# Fitting a nanobody to a tail fiber protein

A lone aspartate carries the only charge in this patch of the target, a tail fiber protein. The rest is mostly small polar and hydrophobic side chains on strands and adjoining loops.

Target sequence: MIGLGLNIWRNQAGSRLGPELVVNGDFSNGATGWTLGTNWAVSAGLLVATAAAQDSFTKTTAGVVIAGKSYQIKIDAPAYTSGGWKVLLEGGANVFGDKTGSGSFTAIVPVTVTGSLYIWANALLTAAFDNVSVREVLPPT

Starting nanobody: QVQLQESGGGLVQAGGSLRLSCAVSGISVSDILAYWYRQAPGKQRELVAIISFEGNTNYADSAKGRFTISRDNTKNTVYLQMDNLKPEDTAVYYCNALTKRGSYWGQGTQVTVSS

Folding the sequences together gives this model.
């Protein structure tokens, strides 16, 4: 685990991590790298859902995960007004569970289907997202 | 601290007009996504109007053609002009701002439309 109280500087988050795989995860370059659903938009450096219908989504345009590998996945939801949301990987893996609020979330997940990351409306959603990150958890050296 | 303060509500006869104001402090109105909602007694809060960062506007069907959302960057204020008011427009009206720092609500202002 990380440093103090642990013998190595690997994790705990001291895991060795690969490079950032999400293009424009801070939404500082408009919608570059993202495929937006109806009533999803990038505004003021945030990904914003405004009354986005149940089962609408925004996804990374390119695949960001590969089957057989593990990934650290992060998302911020700094602003939440109403509805429900979740983060899915290709094939339907639900990274953080269903959400009805704001917060910052991190998980390490094993991946079984190669493809994209999705930010998905569970219910009529008004919320904003930022700082989406996907990095491979590298094997020990 | 971001704060929103609504004003301009009151009692008005059907067919009349009101202009609601949402004074924004702690952030520039140009850096928010601004919404007007309303809530009638016993009903769920409903979206009325939106103005985006870029100044694009959208309206609920019940508001189209009668209500106009706007903003004034000099006064750091968001407005809702309400024309041709109907008794069914009676509600508490709330402004909401989505920002990088969170979602913020005003306290609401009562609009009462008499027949």
């Amino acid at each position: 685990m990380i440093g103090l109280g642990l013998n190595i500087w690997r994790n705990q988050a001291g895991s060795r991590l690969g490079p950032e795989l999400v293009v424009n995860g801070d939404f500082s370059n408009g919608a570059t790298g993202w495929t937006l659903g109806t009533n999803w938009a990038v505004s003021a450096g945030l990904l914003v859902a405004t009354a986005a219908a149940q089962d609408s989504f925004t996804k990374t345009t390119a695949g960001v995960v590969i089957a057989g590998k593990s990934y650290q996945i992060k998302i911020d939801a700094p602003a939440y007004t109403s509805g429900g949301w979740k983060v899915l990987l290709e094939g339907g893996a639900n990274v953080f569970g269903d959400k009805t609020g704001s917060g910052s979330f991190t998980a390490i997940v094993p991946v079984t289907v190669t493809g994209s990351l999705y930010i998905w409306a569970n219910a009529l959603l008004t919320a904003a997202f930022d700082n989406v990150s996907v990095r491979e958890v590298l094997p020990p050296t | 601290q971001v704060q929103l303060q609504e004003s301009g509500g009151g009692l008005v006869q059907a067919g009349g007009s009101l202009r609601l104001s949402c004074a924004v402090s702690g952030i520039s109105v140009s850096d928010i996504l601004a919404y007007w909602y309303r809530q009638a007694p016993g009903k769920q809060r409903e979206l009325v109007a939106i103005i985006s960062f870029e100044g694009n506007t959208n309206y609920a069907d019940s508001a189209k053609g009668r209500f106009t959302i706007s903003r004034d960057n000099t006064k750091n204020t968001v407005y809702l002009q309400m024309d041709n008011l109907k008794p069914e427009d009676t509600a508490v009206y709330y402004c909401n701002a989505l920002t990088k720092r969170g979602s913020y609500w005003g306290q609401g202002t009562q609009v009462t439309v008499s027949s």

All structures and outcomes here are computed predictions, plausible but untested by experiment. Numbering is sequential along each chain, not by an antibody scheme. Mutations are always in the binder, and each round builds on the running best.

## Round 1

Binder S103, in CDR3, rests against target A79 and hydrogen-bonds to target T81. What does S103D do?

Prediction: The variant is predicted to bind worse than the start, which remains the running best. It has no reliable pose; a carboxylate may be costly to bury against these uncharged residues.

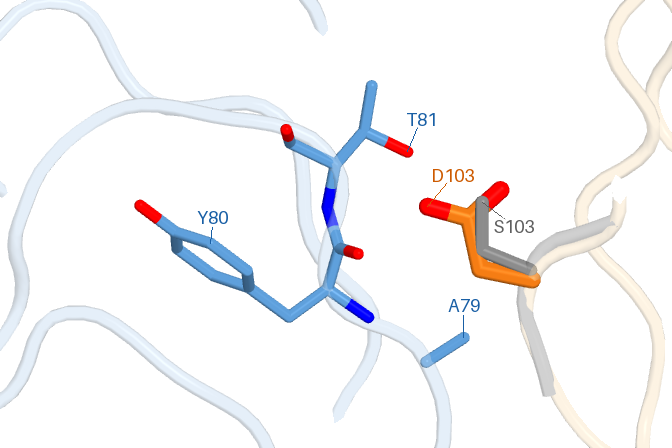
S103D overlaid on the earlier pose, with the old side chain gray, the new one orange, and target A79, Y80 and T81 blue. Throughout, dashed lines are the polar contacts of just the one model drawn; the description keeps to bonds found in a majority of the models.

## Round 2

Binder G102 grazes target P78 and A79, while binder S103 contacts target A79 and T81. How does G102P/S103R fare?

Prediction: Worse binding is predicted, and both mutations are dropped. The placement is uncertain. Proline may constrain CDR3, or arginine may crowd the space serine occupied.

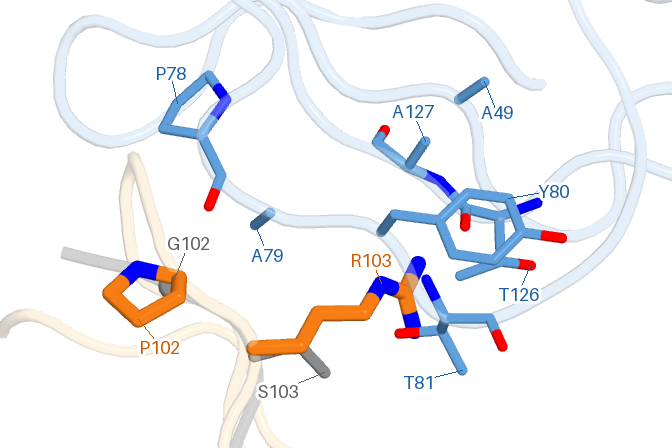
G102P/S103R overlaid on the earlier pose, near target P78, A79 and T81.

## Round 3

In CDR1, binder L33 lies against target V48. What follows from L33M?

Prediction: This design is predicted to bind far better and becomes the running best. Binder M33 still meets target V48, and binder S103 gains packing against target T81. A side chain shaped differently from leucine may seat the nanobody more comfortably, though the contacts hardly explain so large a gain.

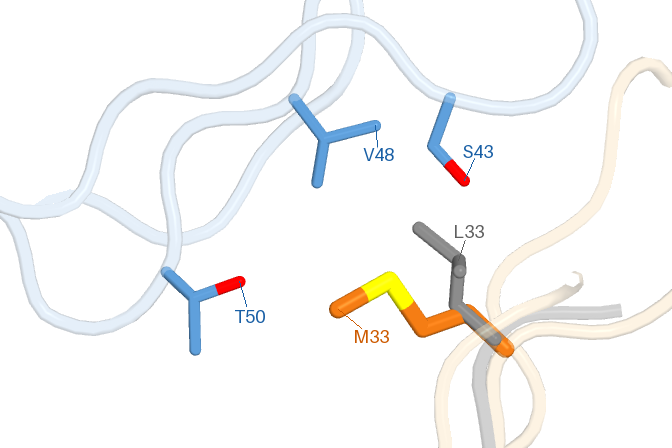
L33M beside target S43, V48 and T50.

## Round 4

Binder E54, in CDR2, hydrogen-bonds to target S43, and binder S103 to target T81. How does E54D/S103N compare?

Prediction: It is predicted to bind far worse and is discarded. No dependable pose emerges. Both positions stay polar, but their altered reach may spoil the hydrogen bonds.

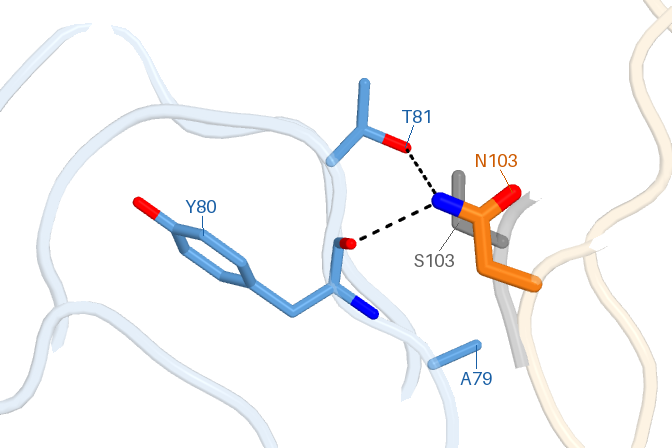
S103N beside target A79, Y80 and T81.

## Round 5

Binder F53, in CDR2, covers target S43, A44 and L46, and binder E54 bonds to target S43. Binder K100, in CDR3, touches target L46 and hydrogen-bonds to the target A44 backbone. What does F53V/E54H/K100L do?

Prediction: The running best stays, since the variant is predicted to bind far worse. Its pose is unresolved. Leucine cannot supply lysine's side-chain hydrogen bond, but any of these mutations could be responsible.

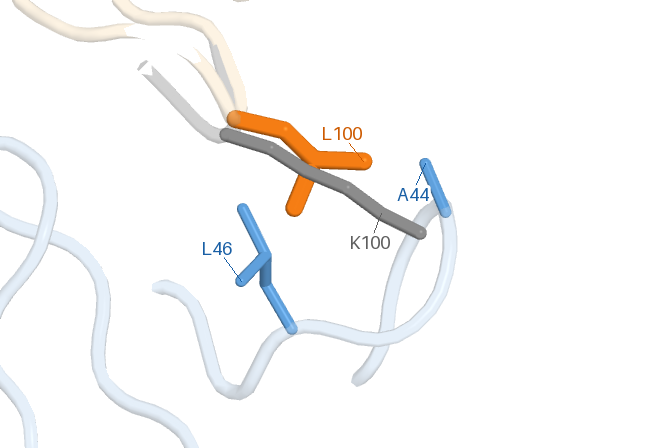
K100L beside target A44 and L46.

## Round 6

Binder F53 lies over target S43, A44 and L46. In CDR3, T99 brushes target L46 and A79, and G102 brushes target P78 and A79. What comes of F53S/T99V/G102P?

Prediction: Binding is predicted to be far worse, so nothing carries forward. There is no trustworthy placement. Proline again accompanies a loss, which suggests that the loop needs glycine's flexibility without isolating it.

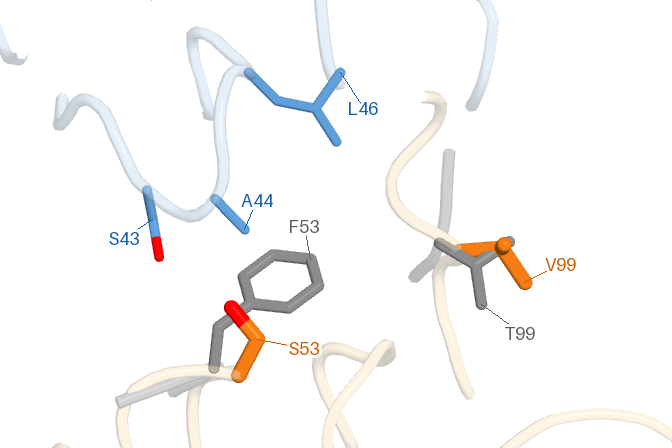
F53S/T99V overlaid on the earlier pose, near target S43, A44 and L46.

## Round 7

Binder K100 reaches target L46 and the A44 backbone, while binder G102 skims target P78 and A79. How does K100F/G102W fare?

Prediction: This pair is predicted to bind far worse and is set aside. With no settled pose, one can only infer that the rings are too bulky or that lysine's polar tip is missed.

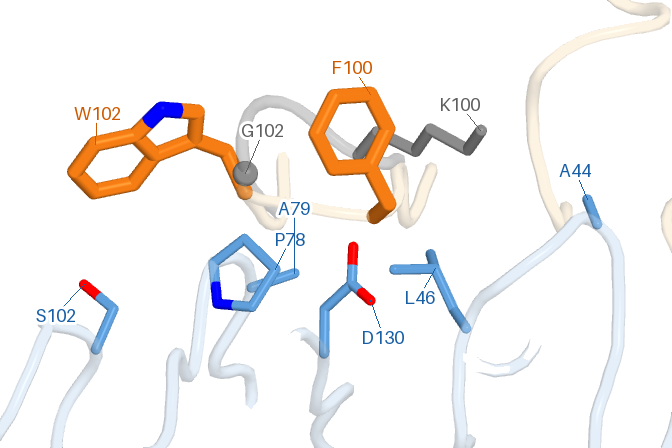
K100F/G102W overlaid on the earlier pose, near target A44, L46, P78, A79 and D130.

## Round 8

Binder K100 hydrogen-bonds to the target A44 backbone, and binder S103 to target T81. What happens with K100M/S103D?

Prediction: Far worse binding is predicted, leaving the running best unchanged. The pose is uncertain. Methionine lacks lysine's charge and hydrogen-bond donor, which may compound the penalty S103D showed alone.

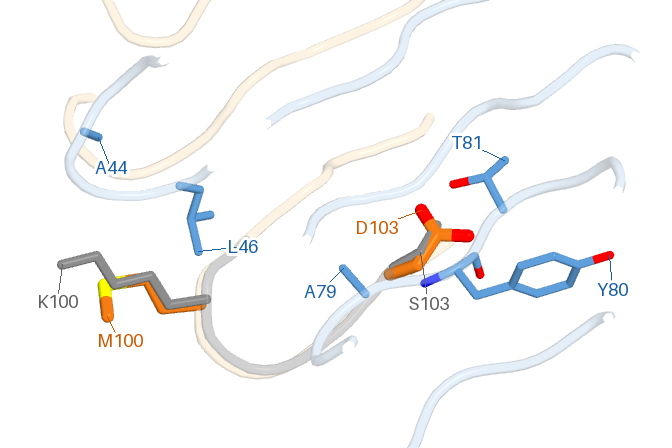
K100M/S103D overlaid on the earlier pose, near target A44, L46, A79 and T81.

## Round 9

Binder F53 covers target S43, A44 and L46, and binder K100 also contacts the latter two. What does F53A/K100R do?

Prediction: The variant is predicted to bind better and becomes the running best. Binder R100 keeps the bond to the target A44 backbone and adds a salt bridge to target D130, the lone aspartate. Binder A53 touches target A44, and its backbone hydrogen-bonds to target S43.

Binder Y35 loses packing against target T126, as does binder S103 against target T81. Arginine's reach and a closer approach by alanine may outweigh those losses, though neither mutation is tested alone.

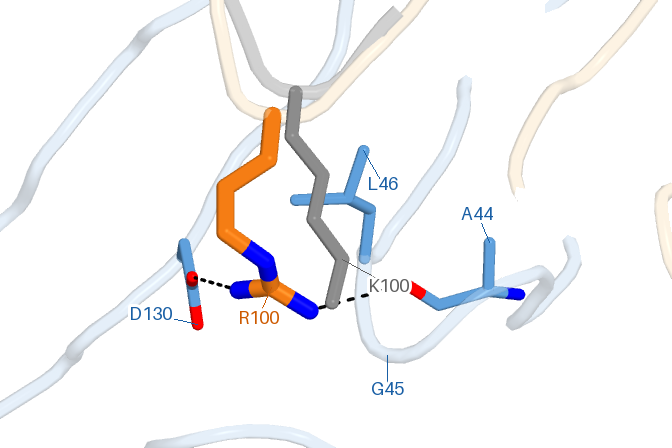
K100R beside target A44, G45, L46 and D130.

## Round 10

Binder M33 meets target V48, binder A53 meets target S43 and A44, and binder T99 grazes target L46, P78 and A79. How does M33L/A53F/T99N compare?

Prediction: It is predicted to bind far worse and is dropped. No reliable pose is found. Undoing the favorable L33M is a likely contributor, although the other mutations may also cost something.

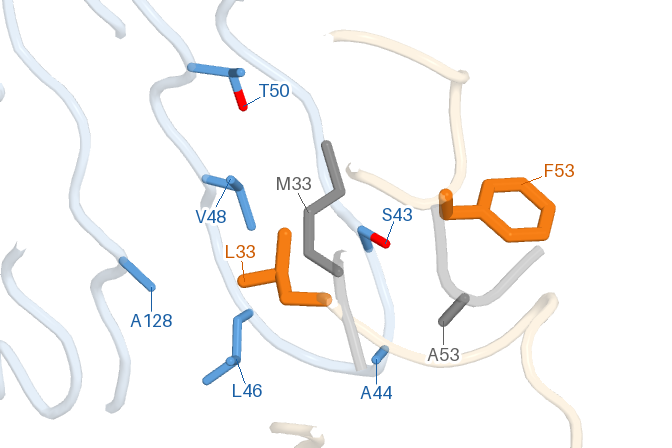
M33L/A53F near target S43, A44, L46 and V48.

## Round 11

Binder M33 rests on target V48, and binder S52, in CDR2, brushes target S43. Binder L98, in CDR3, lies against target A79 and A127. What follows from M33I/S52T/L98F?

Prediction: Better binding is predicted, making this the running best. Binder F98 spreads across target V48, A79, Y80, T126, A127 and A128. Binder I33 meets target S43 and V48, while binder T52 stays peripheral.

Binder Y35, R100 and S103 gain packing against target T126, L46 and A79, respectively. Hydrogen bonds disappear from binder E54 and R100 to the target A44 backbone, and from binder S103 to target T81. Broader hydrophobic coverage plausibly compensates, but the credit belongs to the set.

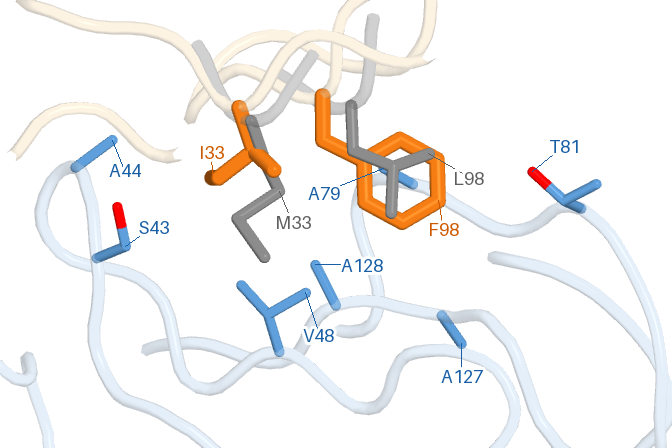
M33I/L98F among target S43, V48, A79, A127 and A128.

## Round 12

Binder E54 bonds to target S43, binder F98 spans the target patch around A79 and A127, and binder R100 pairs with target D130. What does E54W/F98M/R100N do?

Prediction: The variant is predicted to bind far worse and is discarded. Its placement is unresolved. Asparagine cannot form the salt bridge, methionine lacks the ring's broad face, and tryptophan may crowd target S43; any of these could matter.

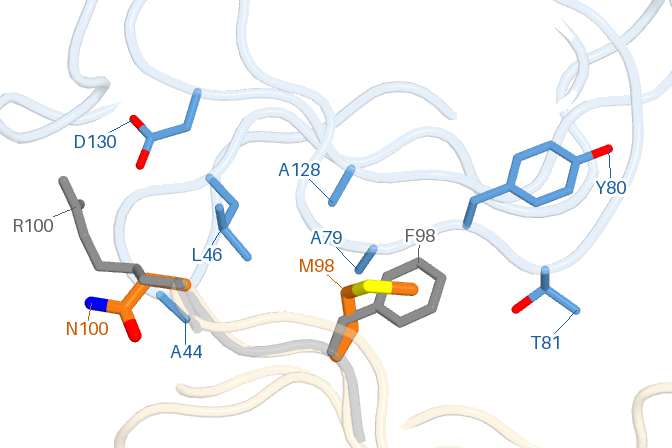
F98M/R100N overlaid on the earlier pose, near target L46, A79, Y80, A128 and D130.

## Round 13

Binder E54 presses against target S43 and hydrogen-bonds to it, while binder G102 skims target P78 and A79. How does E54H/G102F fare?

Prediction: Binding is predicted to be far worse, and neither mutation is kept. No clear pose emerges. Histidine may replace glutamate's bond poorly, or phenylalanine may distort CDR3.

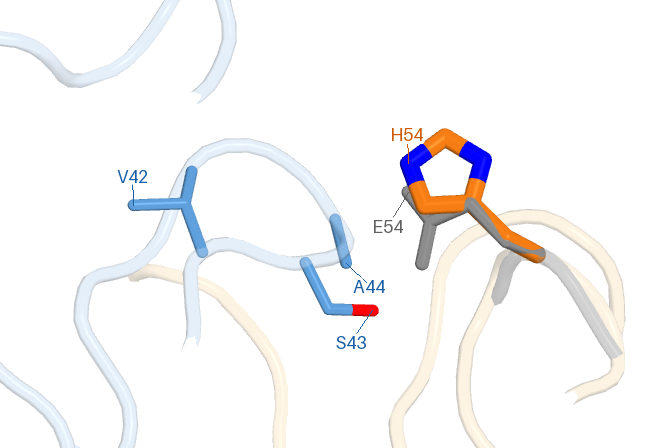
E54H overlaid on the earlier pose, near target V42, S43 and A44.

## Round 14

Binder E54 both packs against and hydrogen-bonds to target S43. What happens with E54N?

Prediction: This mutation is predicted to make binding far worse, so glutamate stays. Binder N54 only grazes target S43, and the hydrogen bond is gone. Glutamate's combination of length and carboxylate probably matters, consistent with the losses in variants carrying aspartate, histidine or tryptophan here.

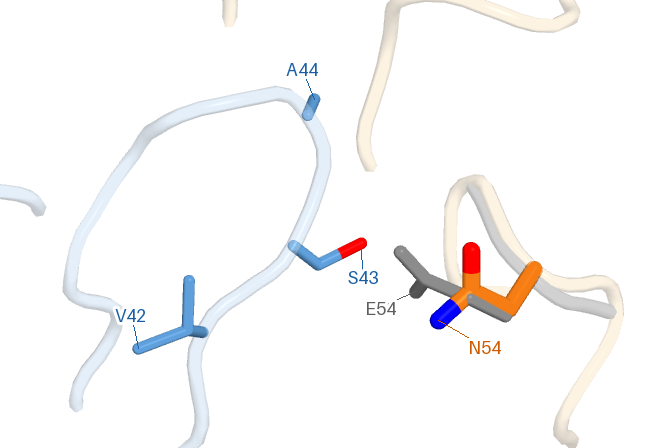
E54N beside target V42, S43 and A44.

## Round 15

Binder T52 makes light contact with target S43. What does T52I do?

Prediction: The design is predicted to bind far worse, and threonine is retained. There is no dependable pose, and the slight original contact does not explain the loss. The hydroxyl shared by serine and threonine may support the shape of CDR2.

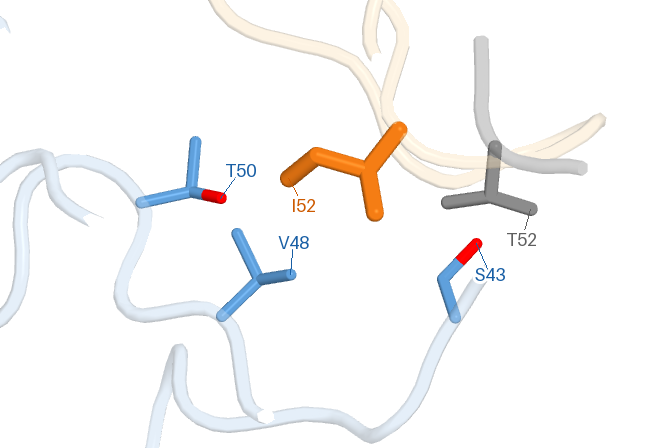
T52I beside target S43, V48 and T50.

## Round 16

Binder Y35, in CDR1, touches target T50 and T126, hydrogen-bonding to the former. Binder I50, in CDR2, also meets target T50, and binder F98 covers the target patch around A79 and A127. How does Y35F/I50T/F98Y compare?

Prediction: It is predicted to bind about as well, so the running best stands. Binder Y98 adds hydrogen bonds to target T81 and the target T81 and T126 backbones, but loses packing against target Y80. Binder F35 retains only target T126, and binder T50 scarcely reaches target T50. The gains and losses may cancel.

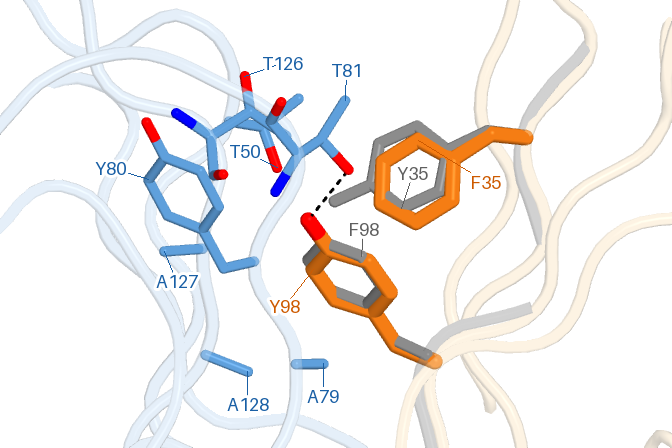
Y35F/F98Y among target T50, Y80, T81 and T126.

## What this target wants

The best design overall carries L33I/S52T/F53A/L98F/K100R and is predicted to bind far better than the start, with a confidently modelled interface.

Final sequence: QVQLQESGGGLVQAGGSLRLSCAVSGISVSDIIAYWYRQAPGKQRELVAIITAEGNTNYADSAKGRFTISRDNTKNTVYLQMDNLKPEDTAVYYCNAFTRRGSYWGQGTQVTVSS

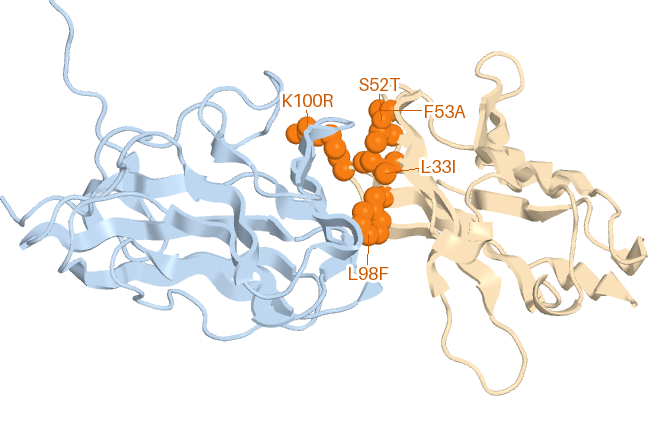
The final complex, with the target pale blue, the binder pale orange, and side chains that differ from the start as orange spheres.

The predictions favor a hydrophobic center: an aromatic ring at binder position 98 over target A79 and A127, and methionine or isoleucine at binder position 33 against target V48. Around it, they favor binder R100 pairing with target D130, binder E54 bonding to target S43, and a small binder A53 beside target A44. Binder Y35 and I50 cover target T50, while the binder's framework Y37 meets target T81. Support for binder I33, T52, A53, F98 and R100 as improvements comes only from combined mutations.

The predictions also favor small hydroxyl side chains at binder positions 52 and 103, and glycine at 102. They argue most directly against E54N, T52I and S103D, and more tentatively against an uncharged residue at binder position 100, or proline or a large ring at 102.